# Side-chain preferences of a minibinder for a DUF2384 protein

A lone tryptophan marks the site examined here, a largely helical surface of arginines and nonpolar residues on a DUF2384 domain-containing protein from Pseudomonadota. The binder is an 84-residue minibinder. All structures and binding outcomes are computed predictions, and none comes from an assay.

Target sequence: MTQDNVMAQDDRRQQVLTKAVFRAAEILGLTQAALAKVIGISAASVSRMRAGDYQLDPNGKEWELSALLVRLYRGLDAIMAGDETALRAWMRNPNSDLHKPPVELIANVTGLTQTLAYVDAYRARV

Starting binder sequence: MSKEKLENLVQFVKSLIEFNETEGPSDKLAKIVIKDLLGDPNVPESVKDFKNISDEDLEKVFKAGKKLLNGEDLDEIVEEVLNQ

Computed backbone of the complex, before any changes:
């Protein structure tokens, strides 16, 4: 691991994002079924991801959607100063500007990007 | 702790911090992911001795990895960590 090359870095990117999206989902309070819907993989694949037996495909839409979910977590964590109870409450409660609970919105790419844009805009105000 | 083993760990951590700076995890999430990867049964042999790293030691090594990413000298960084 001392001198990385392109292939070693690609493997590391896969490991990092796969672990990051699963941990972000746990902190946000998503069920495994919800995570499966958000990133567009089967519930069985999410179960294998938890067990360390699944890696995100860097060339698939699951990669892009996972990166967006990790960005959403990063924005919310910054706003909530690490308060996981507040993070989970925000995800489950109706949002007056978004008109639905964020957990329902992120189940498709349009809602995920809308939610992420909302959070990014909120961080910019402060 | 072996200087060589600590060098391997700092380089491993630096490579994980460097990955996907724009789309990557926050420092908080990055440290969680690093700890998970060190505990993975498929962890690289060069860093396997750190699978049970404490949160305190992880913080030291994370800061060391950032210094290495910023271009500071690996030998000096590792000596600093060893002297903490």
């Amino acid at each position: 691991m001392t001198q990385d090359n392109v292939m070693a870095q690609d493997d590391r990117r896969q490991q990092v994002l796969t672990k990051a999206v699963f941990r972000a989902a746990e902190i946000l309070g998503l069920t495994q079924a919800a995570l499966a819907k958000v990133i567009g993989i089967s519930a069985a694949s999410v179960s294998r991801m938890r067990a360390g037996d699944y890696q995100l495909d860097p060339n698939g839409k699951e990669w892009e959607l996972s990166a967006l979910l990790v960005r959403l977590y990063r924005g919310l964590d910054a706003i909530m100063a690490g308060d996981e109870t507040a993070l989970r409450a925000w995800m489950r409660n109706p949002n007056s500007d978004l008109h639905k609970p964020p957990v329902e919105l992120i189940a498709n790419v349009t809602g995920l990007t809308q939610t992420l844009a909302y959070v990014d805009a909120y961080r910019a105000r402060v | 702790m072996s200087k060589e083993k600590l060098e391997n760990l700092v380089q491993f951590v630096k490579s994980l911090i460097e990955f996907n700076e724009t789309e990557g995890p926050s420092d908080k999430l990055a440290k969680i992911v690093i700890k998970d990867l060190l505990g993975d049964p498929n962890v690289p042999e060069s860093v396997k001795d750190f699978k049970n790293i404490s949160d305190e030691d992880l913080e030291k090594v994370f800061k060391a990895g950032k210094k290495l990413l910023n271009g500071e000298d690996l030998d000096e960084i590792v000596e600093e960590v060893l002297n903490q």

Each candidate adds mutations to the baseline, the best binder so far. They are carried forward only if predicted binding improves.

## The binder's first two helices and their connecting loop

T22K/L29F changes Thr22, a helix 1 residue with no steady target contact, and Leu29, which rests on target Ala20 and Tyr73 from helix 2. The predicted effect on binding is unfavorable. No reliable complex emerges, possibly because phenylalanine crowds the leucine's space or lysine brings positive charge toward an arginine-rich surface.

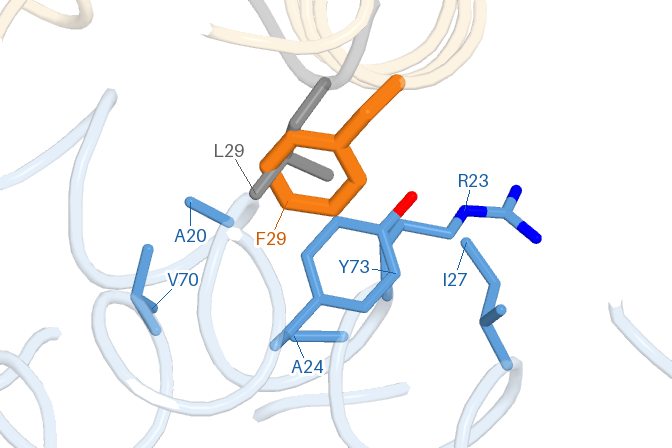
L29F, with the old side chain in gray, the new one in orange, and target residues including Ala20, Val70 and Tyr73 in blue. In every panel, a dashed line is a polar contact in that particular model; the discussion ignores those that don't recur across predictions.

In E23H/S26W/V33I, the original Glu23 grazes target Ala67, Val70, Arg71 and Arg74, loop residue Ser26 lies against target Arg74, and Val33 covers target Val16, Lys19 and Ala20. The candidate loses to the baseline in predicted binding. Its placement is uncertain, so contacts cannot distinguish the cost of lost charge from that of added bulk.

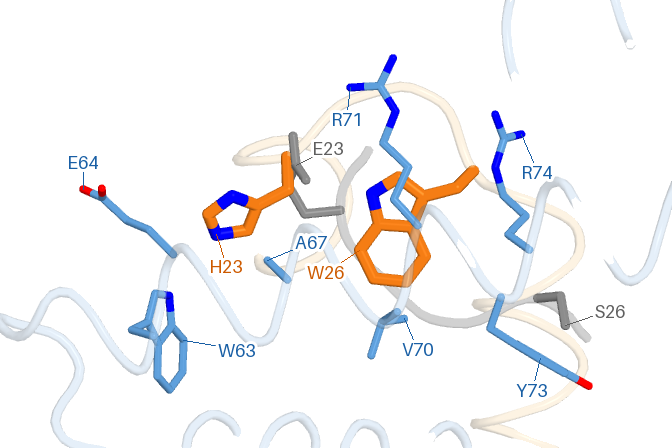
E23H and S26W with target residues including Trp63, Arg71 and Arg74.

S15Y/G24W/L29Q/L37D alters Ser15, which hydrogen-bonds to target Arg12, and Gly24, whose backbone bonds to target Arg74. It also replaces Leu29, on target Ala20 and Tyr73, and Leu37, on target Gln15 and Lys19. The prediction is that this is probably a worse binder. It has no dependable pose, and making both leucines polar may remove useful hydrophobic packing.

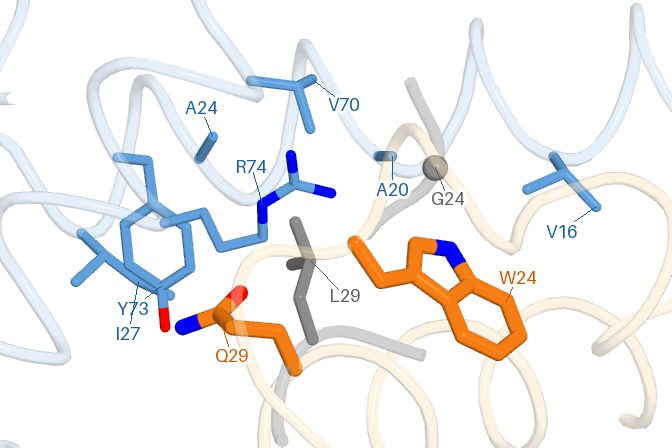
L29Q and G24W overlaid on the baseline pose, with target Ala20, Tyr73 and Arg74.

P25R/I32F/D36A/D40S replaces Pro25, which brushes target Val70 and Arg74, and Ile32, which leans on target Arg23. Binder Asp36 and Asp40 form salt bridges with target Arg23 and Lys19, respectively. The set is predicted to reduce affinity. The binding geometry is unresolved, but removing acids while adding arginine plausibly suits this basic surface poorly.

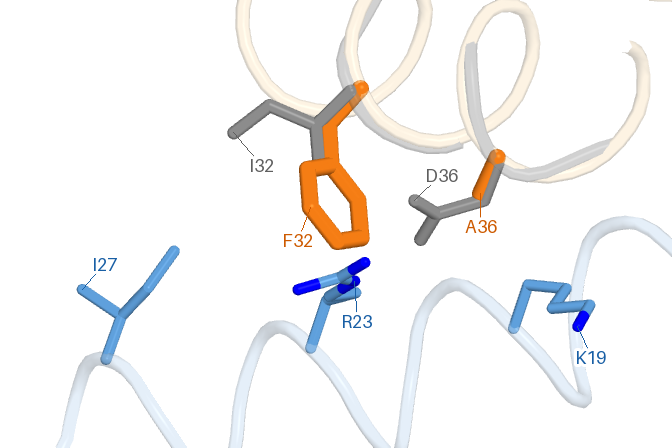
I32F and D36A overlaid on the baseline pose, with target Lys19, Arg23 and Ile27.

F19Y/D36I changes Phe19, which lies on target Arg13 and Val16, and Asp36, the partner of target Arg23. The computed effect on binding is unfavorable. The binder cannot be placed with confidence. Losing the salt bridge is a reasonable explanation, although neither mutation is tested alone.

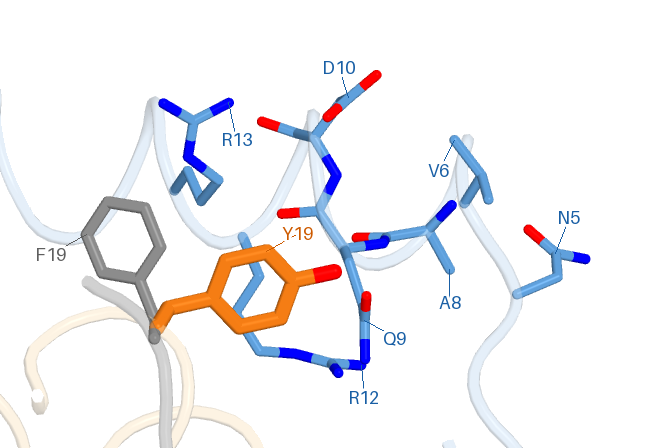
F19Y overlaid on the baseline pose, with target Gln9, Arg12 and Arg13.

N8F/F19Q/G24L/L29T changes Asn8, which has no stable partner, along with Phe19 on target Arg13 and Val16, Gly24 at target Arg74, and Leu29 on target Ala20 and Tyr73. It comes out behind in modelled binding. No trustworthy arrangement results, perhaps because glutamine and threonine offer less nonpolar surface than the residues they replace.

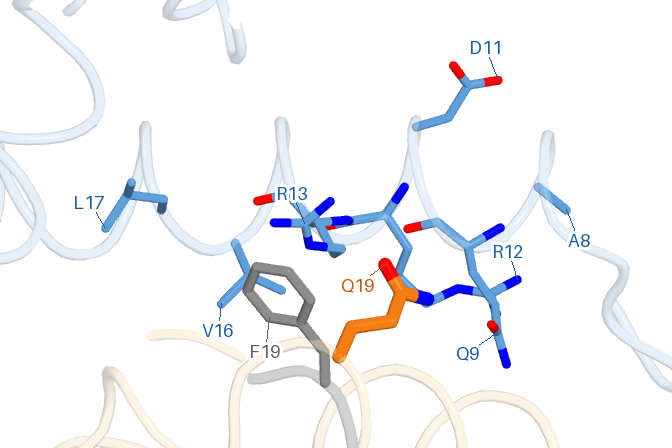
F19Q overlaid on the baseline pose, with target Arg12, Arg13 and Val16.

Q11H/S15K/T22K/L29E replaces Gln11 and Thr22, both without lasting contacts, Ser15 at target Arg12, and Leu29 on target Ala20 and Tyr73. As modelled, it is probably a weaker binder. Its pose is unsettled. Burying glutamate in the leucine's place may be costly, and the lysines may repel target arginines.

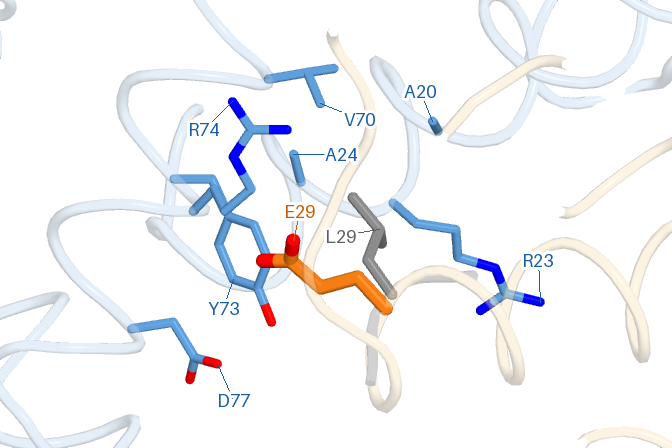
L29E overlaid on the baseline pose, with target Ala20, Val70 and Tyr73.

## Binder helix 1 and the target's arginines

Q11N/S15Q/F19W/G24A changes the unengaged Gln11, Ser15 at target Arg12, Phe19 on target Arg13 and Val16, and Gly24 at target Arg74. It is predicted to be roughly affinity-neutral, and the baseline stays. Binder Asn11 and Gln15 hold no steady contact, while Trp19 and Ala24 only graze target Arg13 and Arg74, respectively. These thinner contacts do not explain the unchanged outcome.

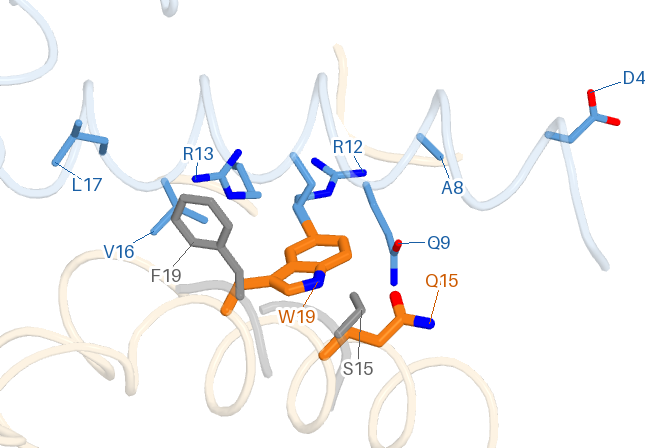
F19W and S15Q with target Arg12, Arg13 and Val16.

F12L/F19L/G24N/D36M alters Phe12, which lacks a steady contact, Phe19 on target Arg13 and Val16, Gly24 at target Arg74, and Asp36 at target Arg23. The predicted effect on binding is unfavorable. No convincing complex forms. Methionine cannot keep the aspartate's salt bridge, and the loss of aromatic rings may also weaken packing.

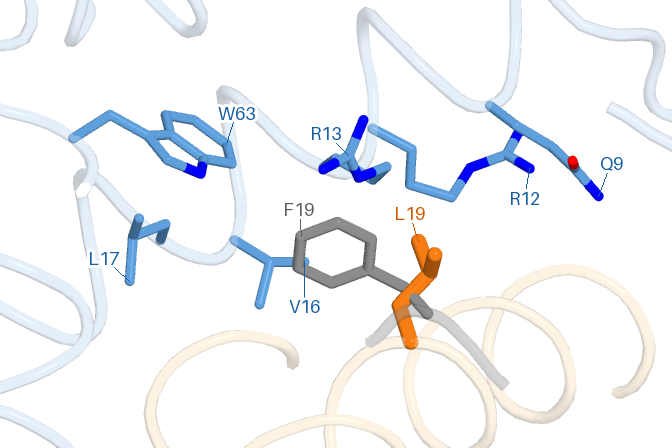
F19L overlaid on the baseline pose, with target Arg13, Val16 and Leu17.

S15D/L16S/T22E lies entirely in helix 1, where Ser15 bonds to target Arg12, Leu16 rests on target Arg12 and Val16, and Thr22 has no regular partner. It wins by a large margin in predicted binding and becomes the baseline. Binder Glu22 forms a salt bridge with target Arg74, while Ser16 lies against target Arg12 and Asp15 only brushes it. Elsewhere, binder Glu23 gains a hydrogen bond to target Trp63, and binder Pro25 settles on target Ala20. Better charge complementarity is a likely reason, though no single mutation can take the credit.

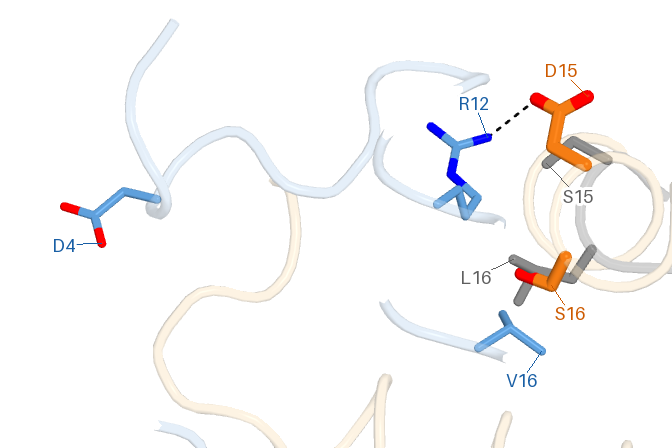
S15D and L16S with target Asp4, Arg12 and Val16.

## The binder loop and its flanks

S16I/S26F replaces Ser16, against target Arg12, and Ser26, against target Arg74. The prediction marks it as probably a better binder, and both mutations carry forward. Binder Ile16 meets target Val16, and Phe26 spreads across target Tyr73, Arg74 and Asp77. Binder Glu22 gains a salt bridge to target Arg13, although Glu23 loses its bond to target Trp63 and Pro25 leaves target Val16 and Ala20. The added nonpolar packing may outweigh those losses.

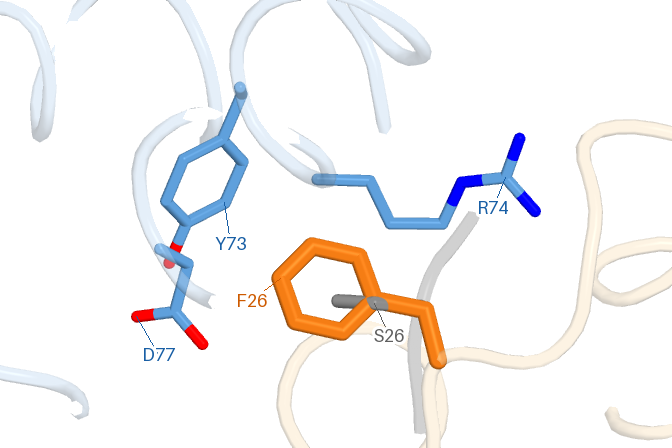
S26F with target Tyr73, Arg74 and Asp77.

E22K/E23D/F26S/I32E changes Glu22, paired with target Arg13, and Glu23, which rests on target Ala67 and Val70 and has a backbone hydrogen bond to target Arg74. It also removes Phe26 from target Tyr73, Arg74 and Asp77, and Ile32 from target Arg23. Computed affinity falls sharply. Binder Lys22 finds no steady partner, and Asp23, Ser26 and Glu32 make only glancing contacts. Binder Lys28 loses its salt bridge to target Asp77, while Asp15 gains one to target Arg12. Charge reversal beside target Arg13 and reduced packing probably both contribute.

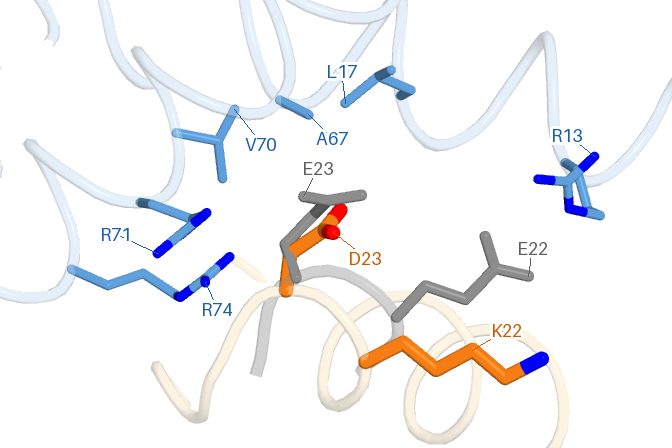
E23D and E22K with target Arg13, Ala67, Arg71 and Arg74.

F19Y/G24Q/D40E alters Phe19 on target Arg12, Arg13 and Val16, Gly24, now barely reaching target Arg74, and Asp40, paired with target Lys19. The modelled effect on binding is unfavorable. Binder Tyr19 adds a hydrogen bond to the backbone of target Gln9, Gln24 engages target Arg71 and Arg74, and Glu40 keeps the salt bridge. However, binder Glu22 loses packing on target Arg13, and Glu23 loses its backbone bond to target Arg74. The new contacts may come at the expense of the fit at the end of helix 1.

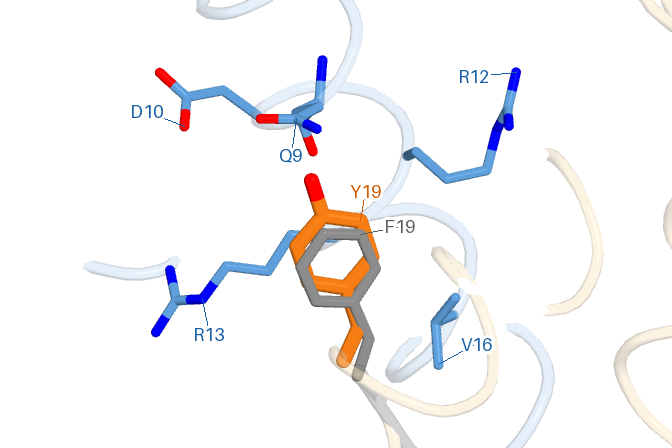
F19Y with target Gln9, Arg12, Arg13 and Val16.

F19Y/N20A/P25V/F26S changes the same Phe19, along with Asn20, which grazes target Val16 and Ala20, Pro25, which grazes target Arg74, and Phe26 on target Tyr73, Arg74 and Asp77. It beats the baseline in predicted binding and replaces it. Binder Val25 sits on target Ala20 and Val70, Tyr19 retains the phenylalanine's partners, Ala20 brushes target Val16, and Ser26 rests on target Arg74. Binder Glu23 regains its hydrogen bond to target Trp63 and shifts its backbone bond to target Arg71. Valine may seat the loop better, but its effect is not isolated. F19Y and F26S also occur in poorer candidates, so neither is clearly beneficial.

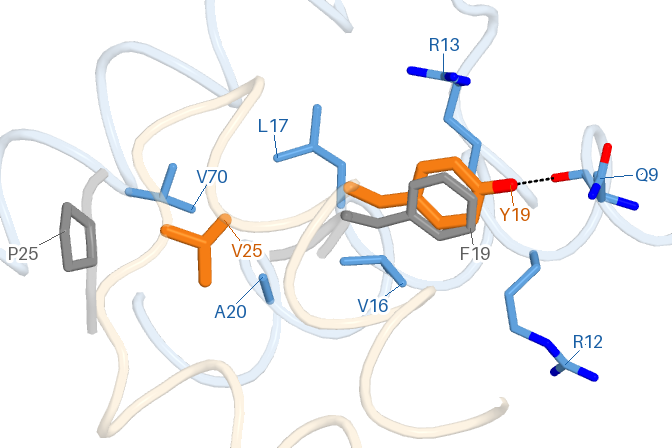
F19Y and P25V with target Arg13, Val16, Ala20 and Val70.

E23I/G24Y/K28L replaces Glu23, bonded to target Trp63 and Arg71, Gly24, whose backbone bonds to target Arg74, and Lys28, paired with target Asp77. By prediction, it is probably a far worse binder. Binder Ile23 touches target Leu17, Tyr24 lies on target Arg71 and keeps the backbone bond, and Leu28 only skims target Tyr73 and Asp77. The new packing apparently cannot replace the lost polar interactions.

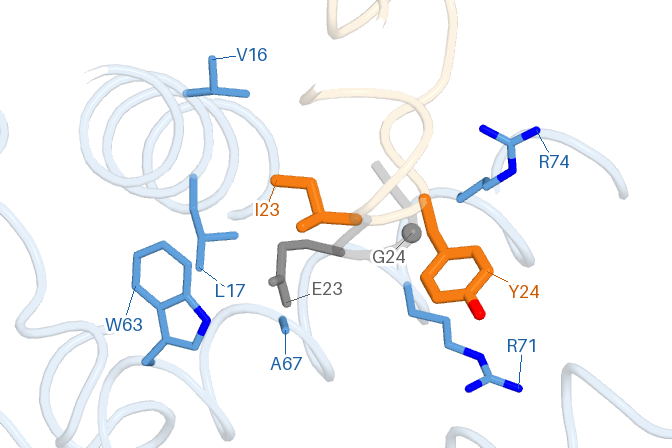
E23I and G24Y with target Leu17, Trp63, Arg71 and Arg74.

## The face of binder helix 2

K28R/L29R changes Lys28, the partner of target Asp77, and Leu29, now nestled among target Ala20, Arg23, Val70 and Tyr73. It is predicted to be strongly affinity-reducing. No reliable pose remains. Because K28R preserves charge, an arginine in the leucine's largely nonpolar niche is the likelier cause, though this is untested.

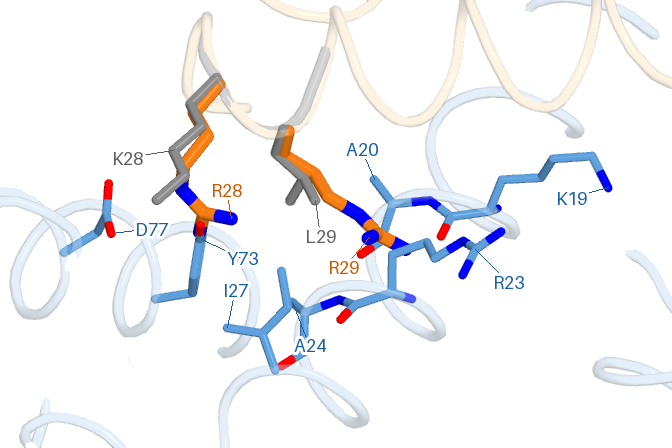
L29R and K28R overlaid on the baseline pose, with target Ala20, Arg23, Tyr73 and Asp77.

S26Q/D36T/D40A alters Ser26 on target Arg74, Asp36, which lies on target Lys19 and pairs with target Arg23, and Asp40, which just reaches target Lys19. The predicted effect on binding is highly unfavorable. The binder's position is uncertain, but the result fits a need for negative charge opposite these basic residues.

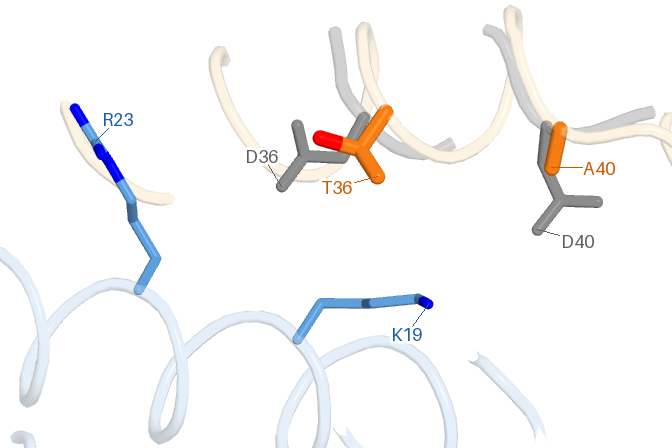
D36T and D40A with target Lys19 and Arg23.

## The interface as a whole

The best design is the baseline produced by F19Y/N20A/P25V/F26S. It differs from the start by S15D/L16I/F19Y/N20A/T22E/P25V, has a confidently modelled interface, and is predicted to bind far better.

Final binder sequence: MSKEKLENLVQFVKDIIEYAEEEGVSDKLAKIVIKDLLGDPNVPESVKDFKNISDEDLEKVFKAGKKLLNGEDLDEIVEEVLNQ

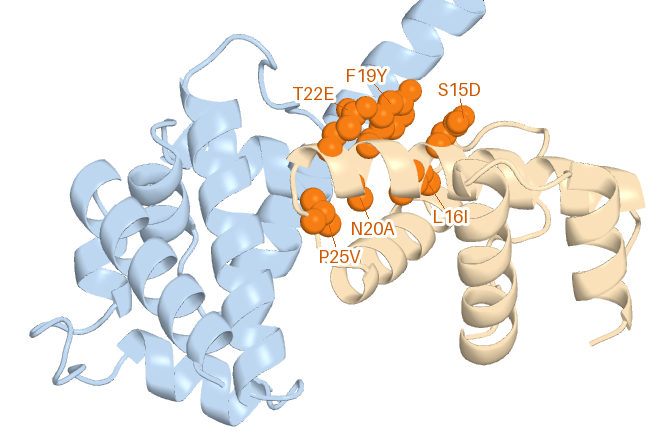
The final complex, with the target in pale blue, the binder in pale orange, and side chains that differ from the start as orange spheres.

The predictions favor a nonpolar center over target Val16, Ala20, Val70 and Tyr73, supplied by binder Ile16, Val25, Leu29 and Val33 and an aromatic ring at position 19. Binder Ile32 and Leu37 extend this packing onto target Arg23 and Lys19. Around it, they favor matched polar partners: binder Glu22 for target Arg13, Glu23 for target Trp63, Lys28 for target Asp77, and Asp36 for target Arg23. Binder position 24 appears best kept small, while position 26 accommodates serine or phenylalanine, depending on its neighbors.

The predictions disfavor lysine at binder position 22, large residues at 24, replacement of Glu23 or Leu29, and loss of the acid at 36. Because every candidate combines mutations, each of these preferences is an inference from grouped changes.